# Redesigning a minibinder for thymidine kinase

The target is thymidine kinase.

Target sequence: MHVQGKLEIMMGPMRSNKTAELLRRADMRRQYAKQYVMVLKPSDDTKGGPGVVESRNPNGGGKMSAFEFKSSNPWEVLRAIHDKEQEIGKRVECIAIDEGQFVDQLFLFTKYLLDAGHDVLVAGLDLDFRAIPFGEMLNLSWLVNAYGGSITECMAYCACGARALYSQRLIDGKPAPHDSPIKMPGDSYEPRCAEHFVLPGKPH

Starting minibinder sequence: MTREEMEEVLRKLSEELEEDFEDIEAGLELAEILSEQGMTPEQAFSFMAGLYVMGIKSLEEMLERAEKSFKN

Predicted complex (target, then binder):
């Protein structure tokens, strides 16, 4: 019927400039391929609507308007895509998803978008602070094999200068316990290499 | 989803879209496919409502779309 879309994945630890790369690719498509790129941001707030995706990179930070959707229900986005296509009078060629690790049913949602002919860009964390696969980000690699596209390992660096592979979560400056809630007062994150990464221990 | 939840999704869909769907049997089959994919009632509702707004106006057509995307 029509051509399936292709998938580009940008993944790595905290502070690997994944969001900046997402925004750079979206901008290249907008400026040079003349595509409409719809940028999506998951949220645990339930409203859906206008939002912003912003790079935290101090030297190249950019931002784009985004559609904010409930992370537990990405299917809300289908209406938003239709509404946007009506507004602009043409197809949305590309869907860019930031923070993919938080999107429920990311694999199925991405597959549906590709089948519907959208190119899809996904940025997100591959591992959580326990060094366990985060959400469905790693599952997306099967879609690149099936639909075409690319997988990019975005780089961050440990304080020691080595390539960082992990996102170390710290609570009040100390490694977070294994069973820490998703969010805590005093949270901070550092990229760390395998030598300096401290696996979370069980709390006492 | 339970059968009762599937029926409620379809009832809510009819009510909110002000549509009397004639193909309820297709709707239940659709809901079963979405349930097999792990969708909650809220997710299934949003999927169906999204397809409706996009112009896929019968439950049988929605079922065909879901079968193509999710059963292969």

All structures here are computed, and every effect on binding is a prediction drawn from them, not a measurement.

1. The first trial makes E42W+V53Q+R65V in the starting binder, which serves as the reference until a variant improves on it. Binder E42 forms a salt bridge with target K70 near the like-charged E76, binder V53 lies against target R79 and H82, and binder R65 hydrogen-bonds to target Y112. Carrying these substitutions, the modeled complex appears far less stable than the reference. No reliable binding pose emerges, so there are no new contacts to inspect. Losing both a salt bridge and a hydrogen bond may contribute, but the three effects cannot be separated.

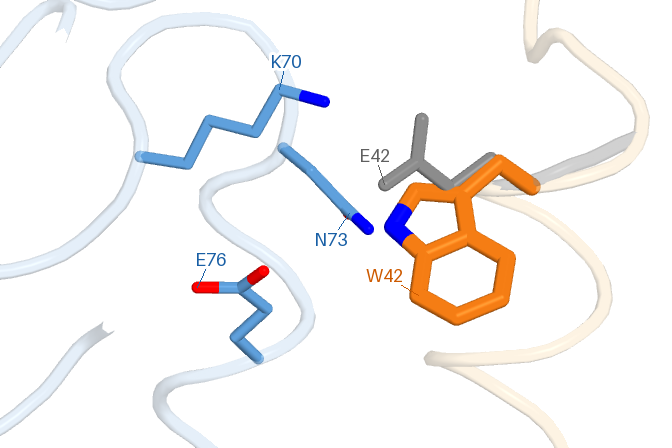
E42W laid onto the reference pose, with the old side chain in gray, the new one in orange, and target K70, N73 and E76 in blue. Dashes in these pictures mark polar contacts in a single prediction; the text counts only contacts that most of the models share.

2. F47H changes a residue in the binder's third helix whose ring rests against target W75, L78 and Y112. My guess from the prediction is that F47H weakens binding greatly. The binder can no longer be placed with confidence. Histidine is smaller and more polar than phenylalanine, so it is probably a poor match for this patch of aromatic and aliphatic side chains.

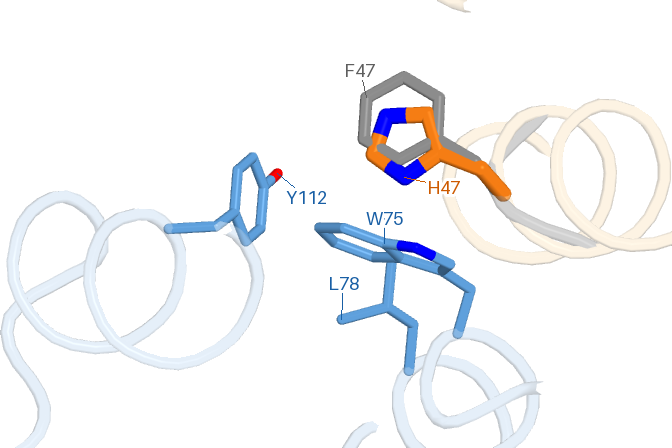
F47H overlaid on the reference pose, with target W75, L78 and Y112.

3. M54F+L59F+S69T spans the binder's third and fourth helices. Binder M54 touches target L78 and H82, binder L59 has no lasting contact with the target, and binder S69 sits against target Y112 while making a backbone hydrogen bond with target K111. The combination is worth a look because it is predicted to impair binding severely. Its position on the target is uncertain. All three substitutions add bulk, which could crowd either the interface or the binder's own fold.

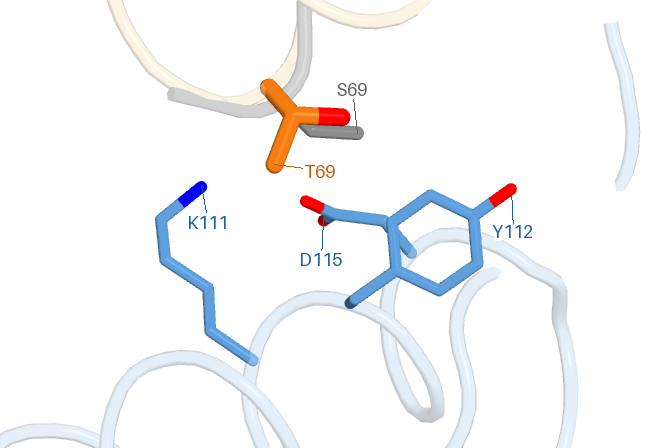
S69T laid onto the reference pose, beside target K111, Y112 and D115.

4. I56P alters the loop between the binder's third and fourth helices, where the isoleucine makes no consistent contact with the target. With I56P in place, predicted binding falls sharply. There is no dependable pose, and the original contacts do not explain the loss. Proline restricts the backbone and lacks an amide hydrogen, so it may distort the turn that positions the two helices.

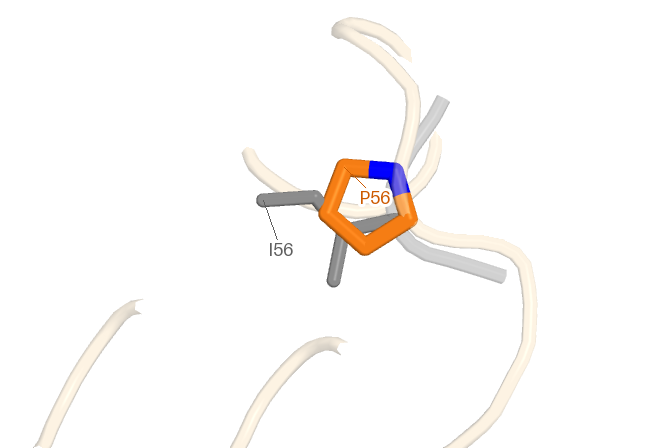
I56P in the binder, with no target residue close enough to be drawn.

5. G38Y puts a large aromatic side chain in the loop after the binder's second helix, where glycine only grazes target Q105. The G38Y variant is predicted to bind far less avidly than the reference. Binder Y38 makes a backbone hydrogen bond with target Q105, but the pose shifts, and binder Q37 loses both its own bond to that residue and its contact with target L108. The loop probably cannot fit a tyrosine without displacing its neighbors.

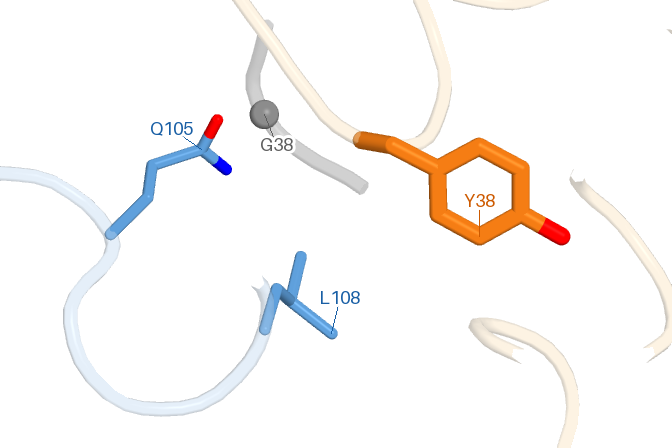
G38Y with target Q105 and L108.

6. E42I+S46P+M54L changes three positions along the binder's third helix. Binder E42 pairs with target K70, binder S46 hydrogen-bonds to target N73 and touches W75, and binder M54 meets target L78 and H82. Carrying this set, the binder is expected to attach much less firmly. The modeling yields no trustworthy arrangement of the pair. Proline within a helix is a natural suspect, since it interrupts backbone hydrogen bonding, although the lost salt bridge could matter too.

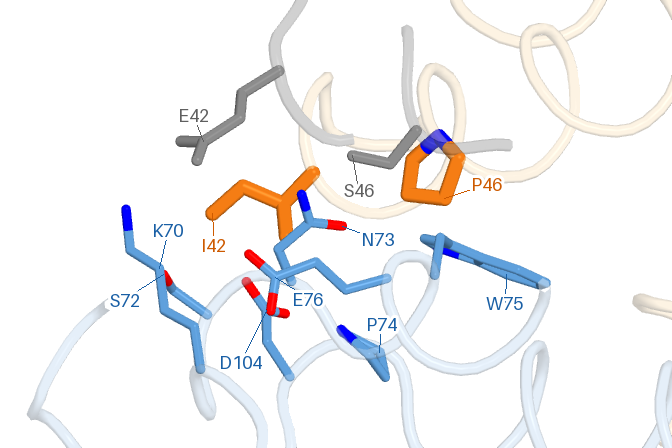
E42I and S46P laid onto the reference pose, with target residues including K70, N73, W75 and E76.

7. The next trial is Q43M+L51F+M54V. Binder Q43 hydrogen-bonds to the target's S72 backbone and to its D104, while lying against its N73 and W75. Binder L51 just brushes target L78 and Y112, and binder M54 contacts target L78 and H82. With these substitutions, the computed complex looks much less stable than the reference. Its geometry is too uncertain to read. Methionine cannot reproduce glutamine's hydrogen bonds, which is one plausible cause, but the size changes at the other two positions may share the blame.

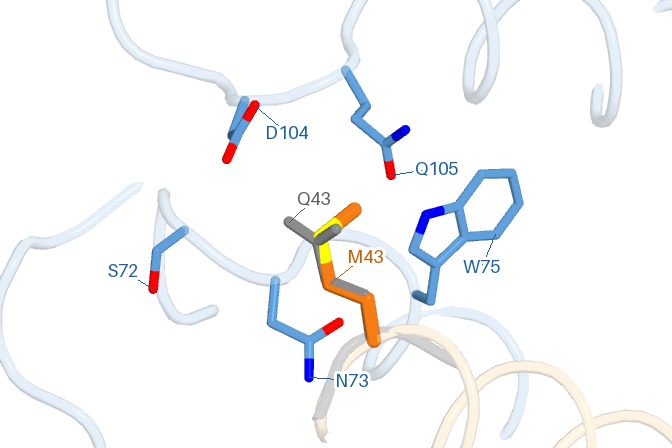
Q43M overlaid on the reference pose, among target S72, N73, W75, D104 and Q105.

8. Q43K changes only the binder glutamine that links target S72 and D104. Going by the prediction, my guess is that Q43K weakens binding drastically. No convincing pose is found. Lysine might seem a good partner for the target's acidic D104, but the site probably needs the shape of a neutral amide and its ability to both donate and accept hydrogen bonds.

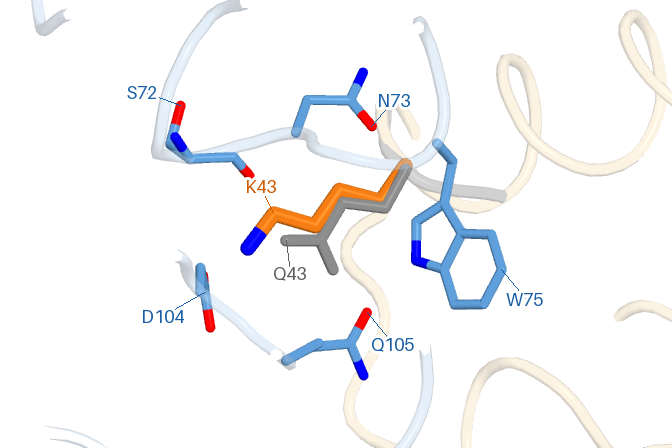
Q43K laid onto the reference pose, among target S72, N73, W75, D104 and Q105.

9. G38P+Q43F+S46D replaces the binder's loop glycine near target Q105, along with the glutamine and serine that both contact target N73 and W75. This set merits a look because it badly impairs modeled binding. New contacts cannot be assigned with any confidence. Losing the Q43 amide would fit trial 8, and proline may strain the loop, so the result says little about S46D itself.

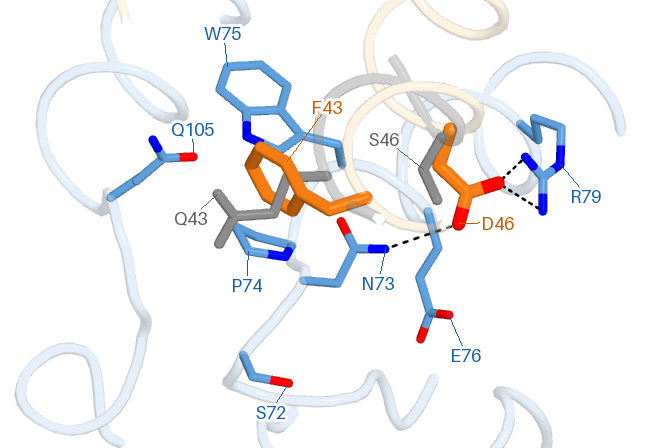
Q43F and S46D with target residues including S72, N73, W75, E76 and R79.

10. L30V+M54F+R65I touches three binder helices. Binder L30 has no steady partner on the target, binder M54 leans on target L78 and H82, and binder R65 lies along target Y112 and hydrogen-bonds to it. With the three in place, predicted binding drops steeply. The binder has no well-defined placement. M54F also appears in trial 3, suggesting that a rigid ring fits poorly here, though neither trial isolates it.

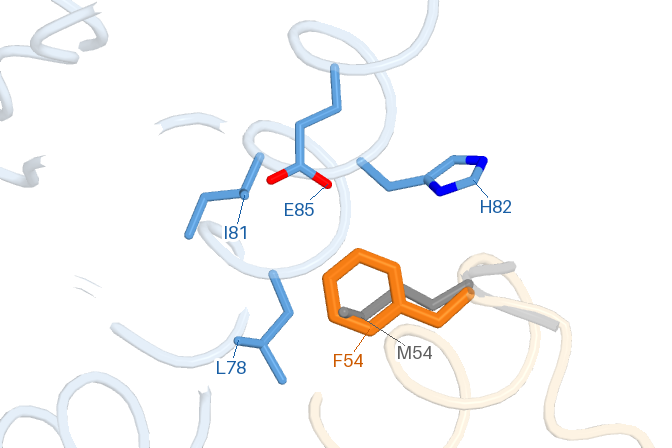
M54F overlaid on the reference pose, near target L78, I81, H82 and E85.

11. G38L+Q43V+V53T changes the binder glycine beside target Q105, the glutamine bonded to target S72 and D104, and the valine against target R79 and H82. This variant is expected to bind much less avidly than the reference. Its pose is unresolved. Valine at binder position 43 has neither the reach nor the polar tip of glutamine, which could be enough to explain the loss, though the other substitutions may add to it.

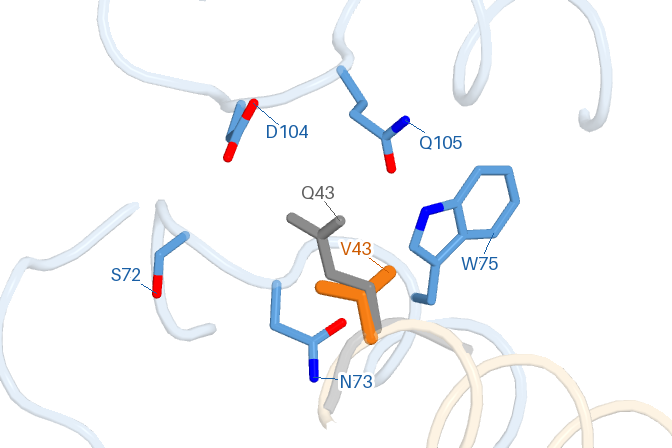
Q43V laid onto the reference pose, with target S72, N73, W75, D104 and Q105.

12. Q37L sits at the end of the binder's second helix, where glutamine makes a backbone hydrogen bond with target Q105 and rests on target L108. Carrying Q37L, the binder is predicted to attach more firmly. Leucine keeps both contacts, since the backbone bond does not need the glutamine side chain. The gain likely comes from giving the target's nonpolar L108 a nonpolar neighbor. Q37L is carried forward, and this variant becomes the reference.

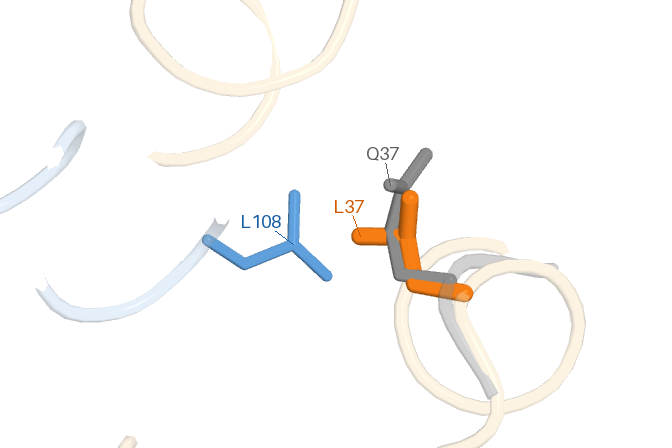
Q37L beside target L108.

13. F47Y, made in the new reference, adds a hydroxyl to the binder ring that sits among target W75, L78 and Y112. Carrying F47Y, the modeled complex appears far less stable than the reference. No credible pose remains. The hydroxyl may lack room or be buried without a partner. Together with F47H, this suggests that being aromatic is not enough, and that the site prefers a wholly nonpolar ring.

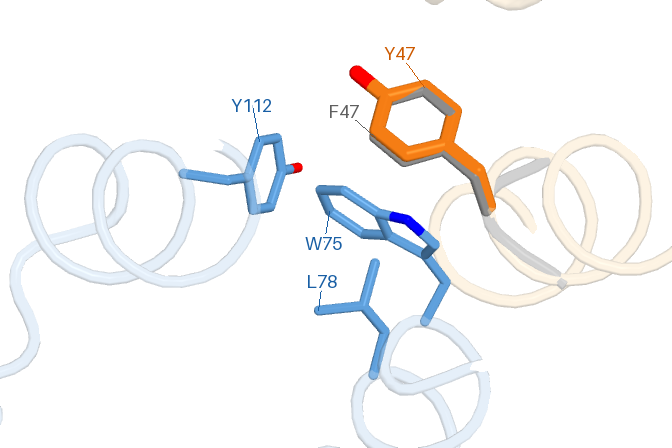
F47Y overlaid on the reference pose, with target W75, L78 and Y112.

14. The next trial is M39F+S46D+M54L. In the reference, binder M39 touches target W75, binder S46 hydrogen-bonds to target N73 and also touches W75, and binder M54 contacts target H82. My guess from the modeling is that this set strengthens binding. Binder F39 now reaches target Q105 as well as W75, and binder L54 meets both L78 and H82 on the target. Binder D46 keeps the serine's contacts and adds a salt bridge with target R79, although it also presses against the target's like-charged E76. Elsewhere, binder F70 loses touch with target Y112. The new charge pair and broader packing probably outweigh these costs, but no one substitution can take the credit. S46D and M54L each appeared in an earlier losing set, so those losses probably depended on the residues around them. All three substitutions join Q37L in the new reference.

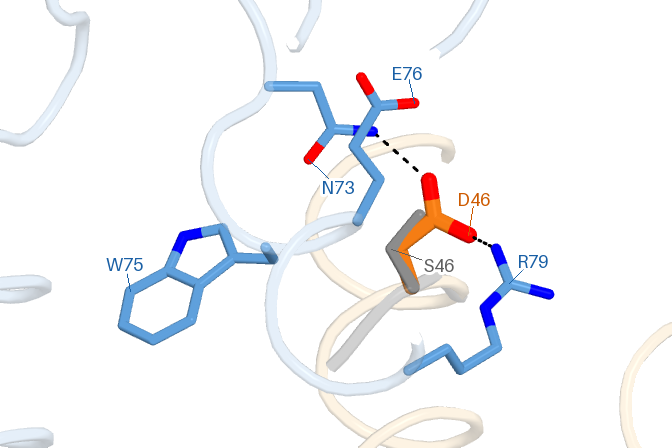
S46D with target N73, W75, E76 and R79.

15. F39N puts a small polar side chain in place of the binder ring that lies against target W75 and Q105. It is worth a look because it impairs predicted binding, though less severely than the earlier setbacks. Binder N39 hydrogen-bonds to target W75 and still touches Q105. Binder G38, E42 and S69 gain contacts with target Q105, N73 and D115, respectively, while binder D46 moves off target E76 and binder R65 stops packing against target Y112. The added polar contacts apparently do not repay the loss of nonpolar cover on the tryptophan, and F39 stays.

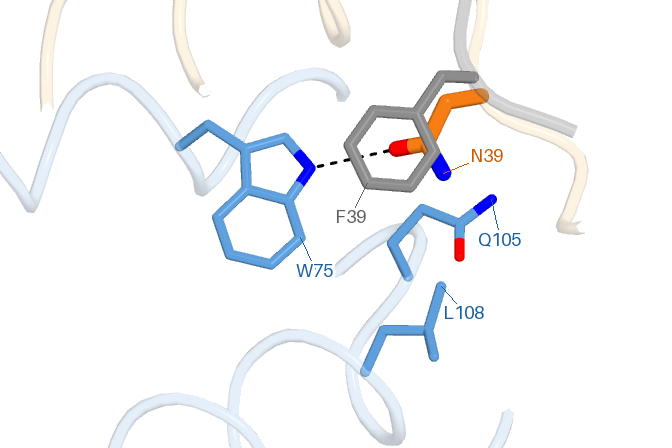
F39N with target W75, Q105 and L108.

The best design overall comes from trial 14. It carries Q37L+M39F+S46D+M54L, has a confidently modeled interface, and is predicted to bind far better than the starting binder.

Final sequence: MTREEMEEVLRKLSEELEEDFEDIEAGLELAEILSELGFTPEQAFDFMAGLYVLGIKSLEEMLERAEKSFKN

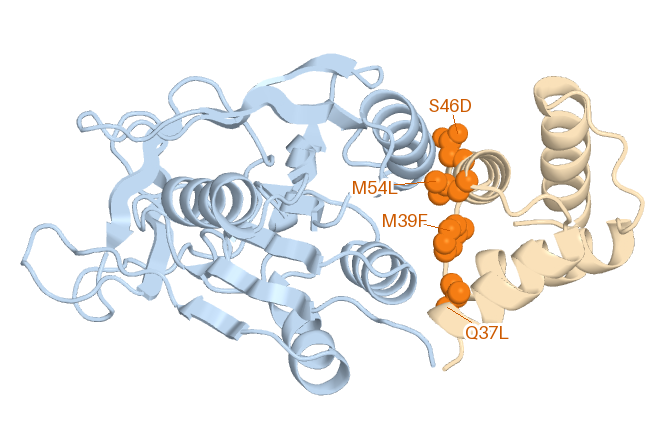
The whole final complex, with the target in pale blue, the binder in pale orange, and the side chains that differ from the start as orange spheres.

For this target, the predictions favor a binder that covers W75 and the nearby L78, L108 and Y112 with nonpolar side chains. Binder F39, F47 and F70 all meet the target's tryptophan. Around them, binder L37 rests on target L108, binder L51 on target Y112, and binder V53 and L54 on target H82. Single substitutions support leucine over glutamine at binder position 37, phenylalanine over asparagine at 39, and phenylalanine over histidine or tyrosine at 47.

Beside that patch, the predictions favor well-matched polar groups. The clearest is binder Q43, whose amide links target S72 and D104. Acidic residues at binder positions 42 and 46 pair with target K70 and R79, though neither position is tested alone.

The changes to avoid, by these predictions, are replacing Q43, adding polarity at binder position 39 or 47, and putting tyrosine at 38 or proline at 56 in the binder's loops. Proline at 46 and phenylalanine at 54 also look risky, but they appear only alongside other substitutions.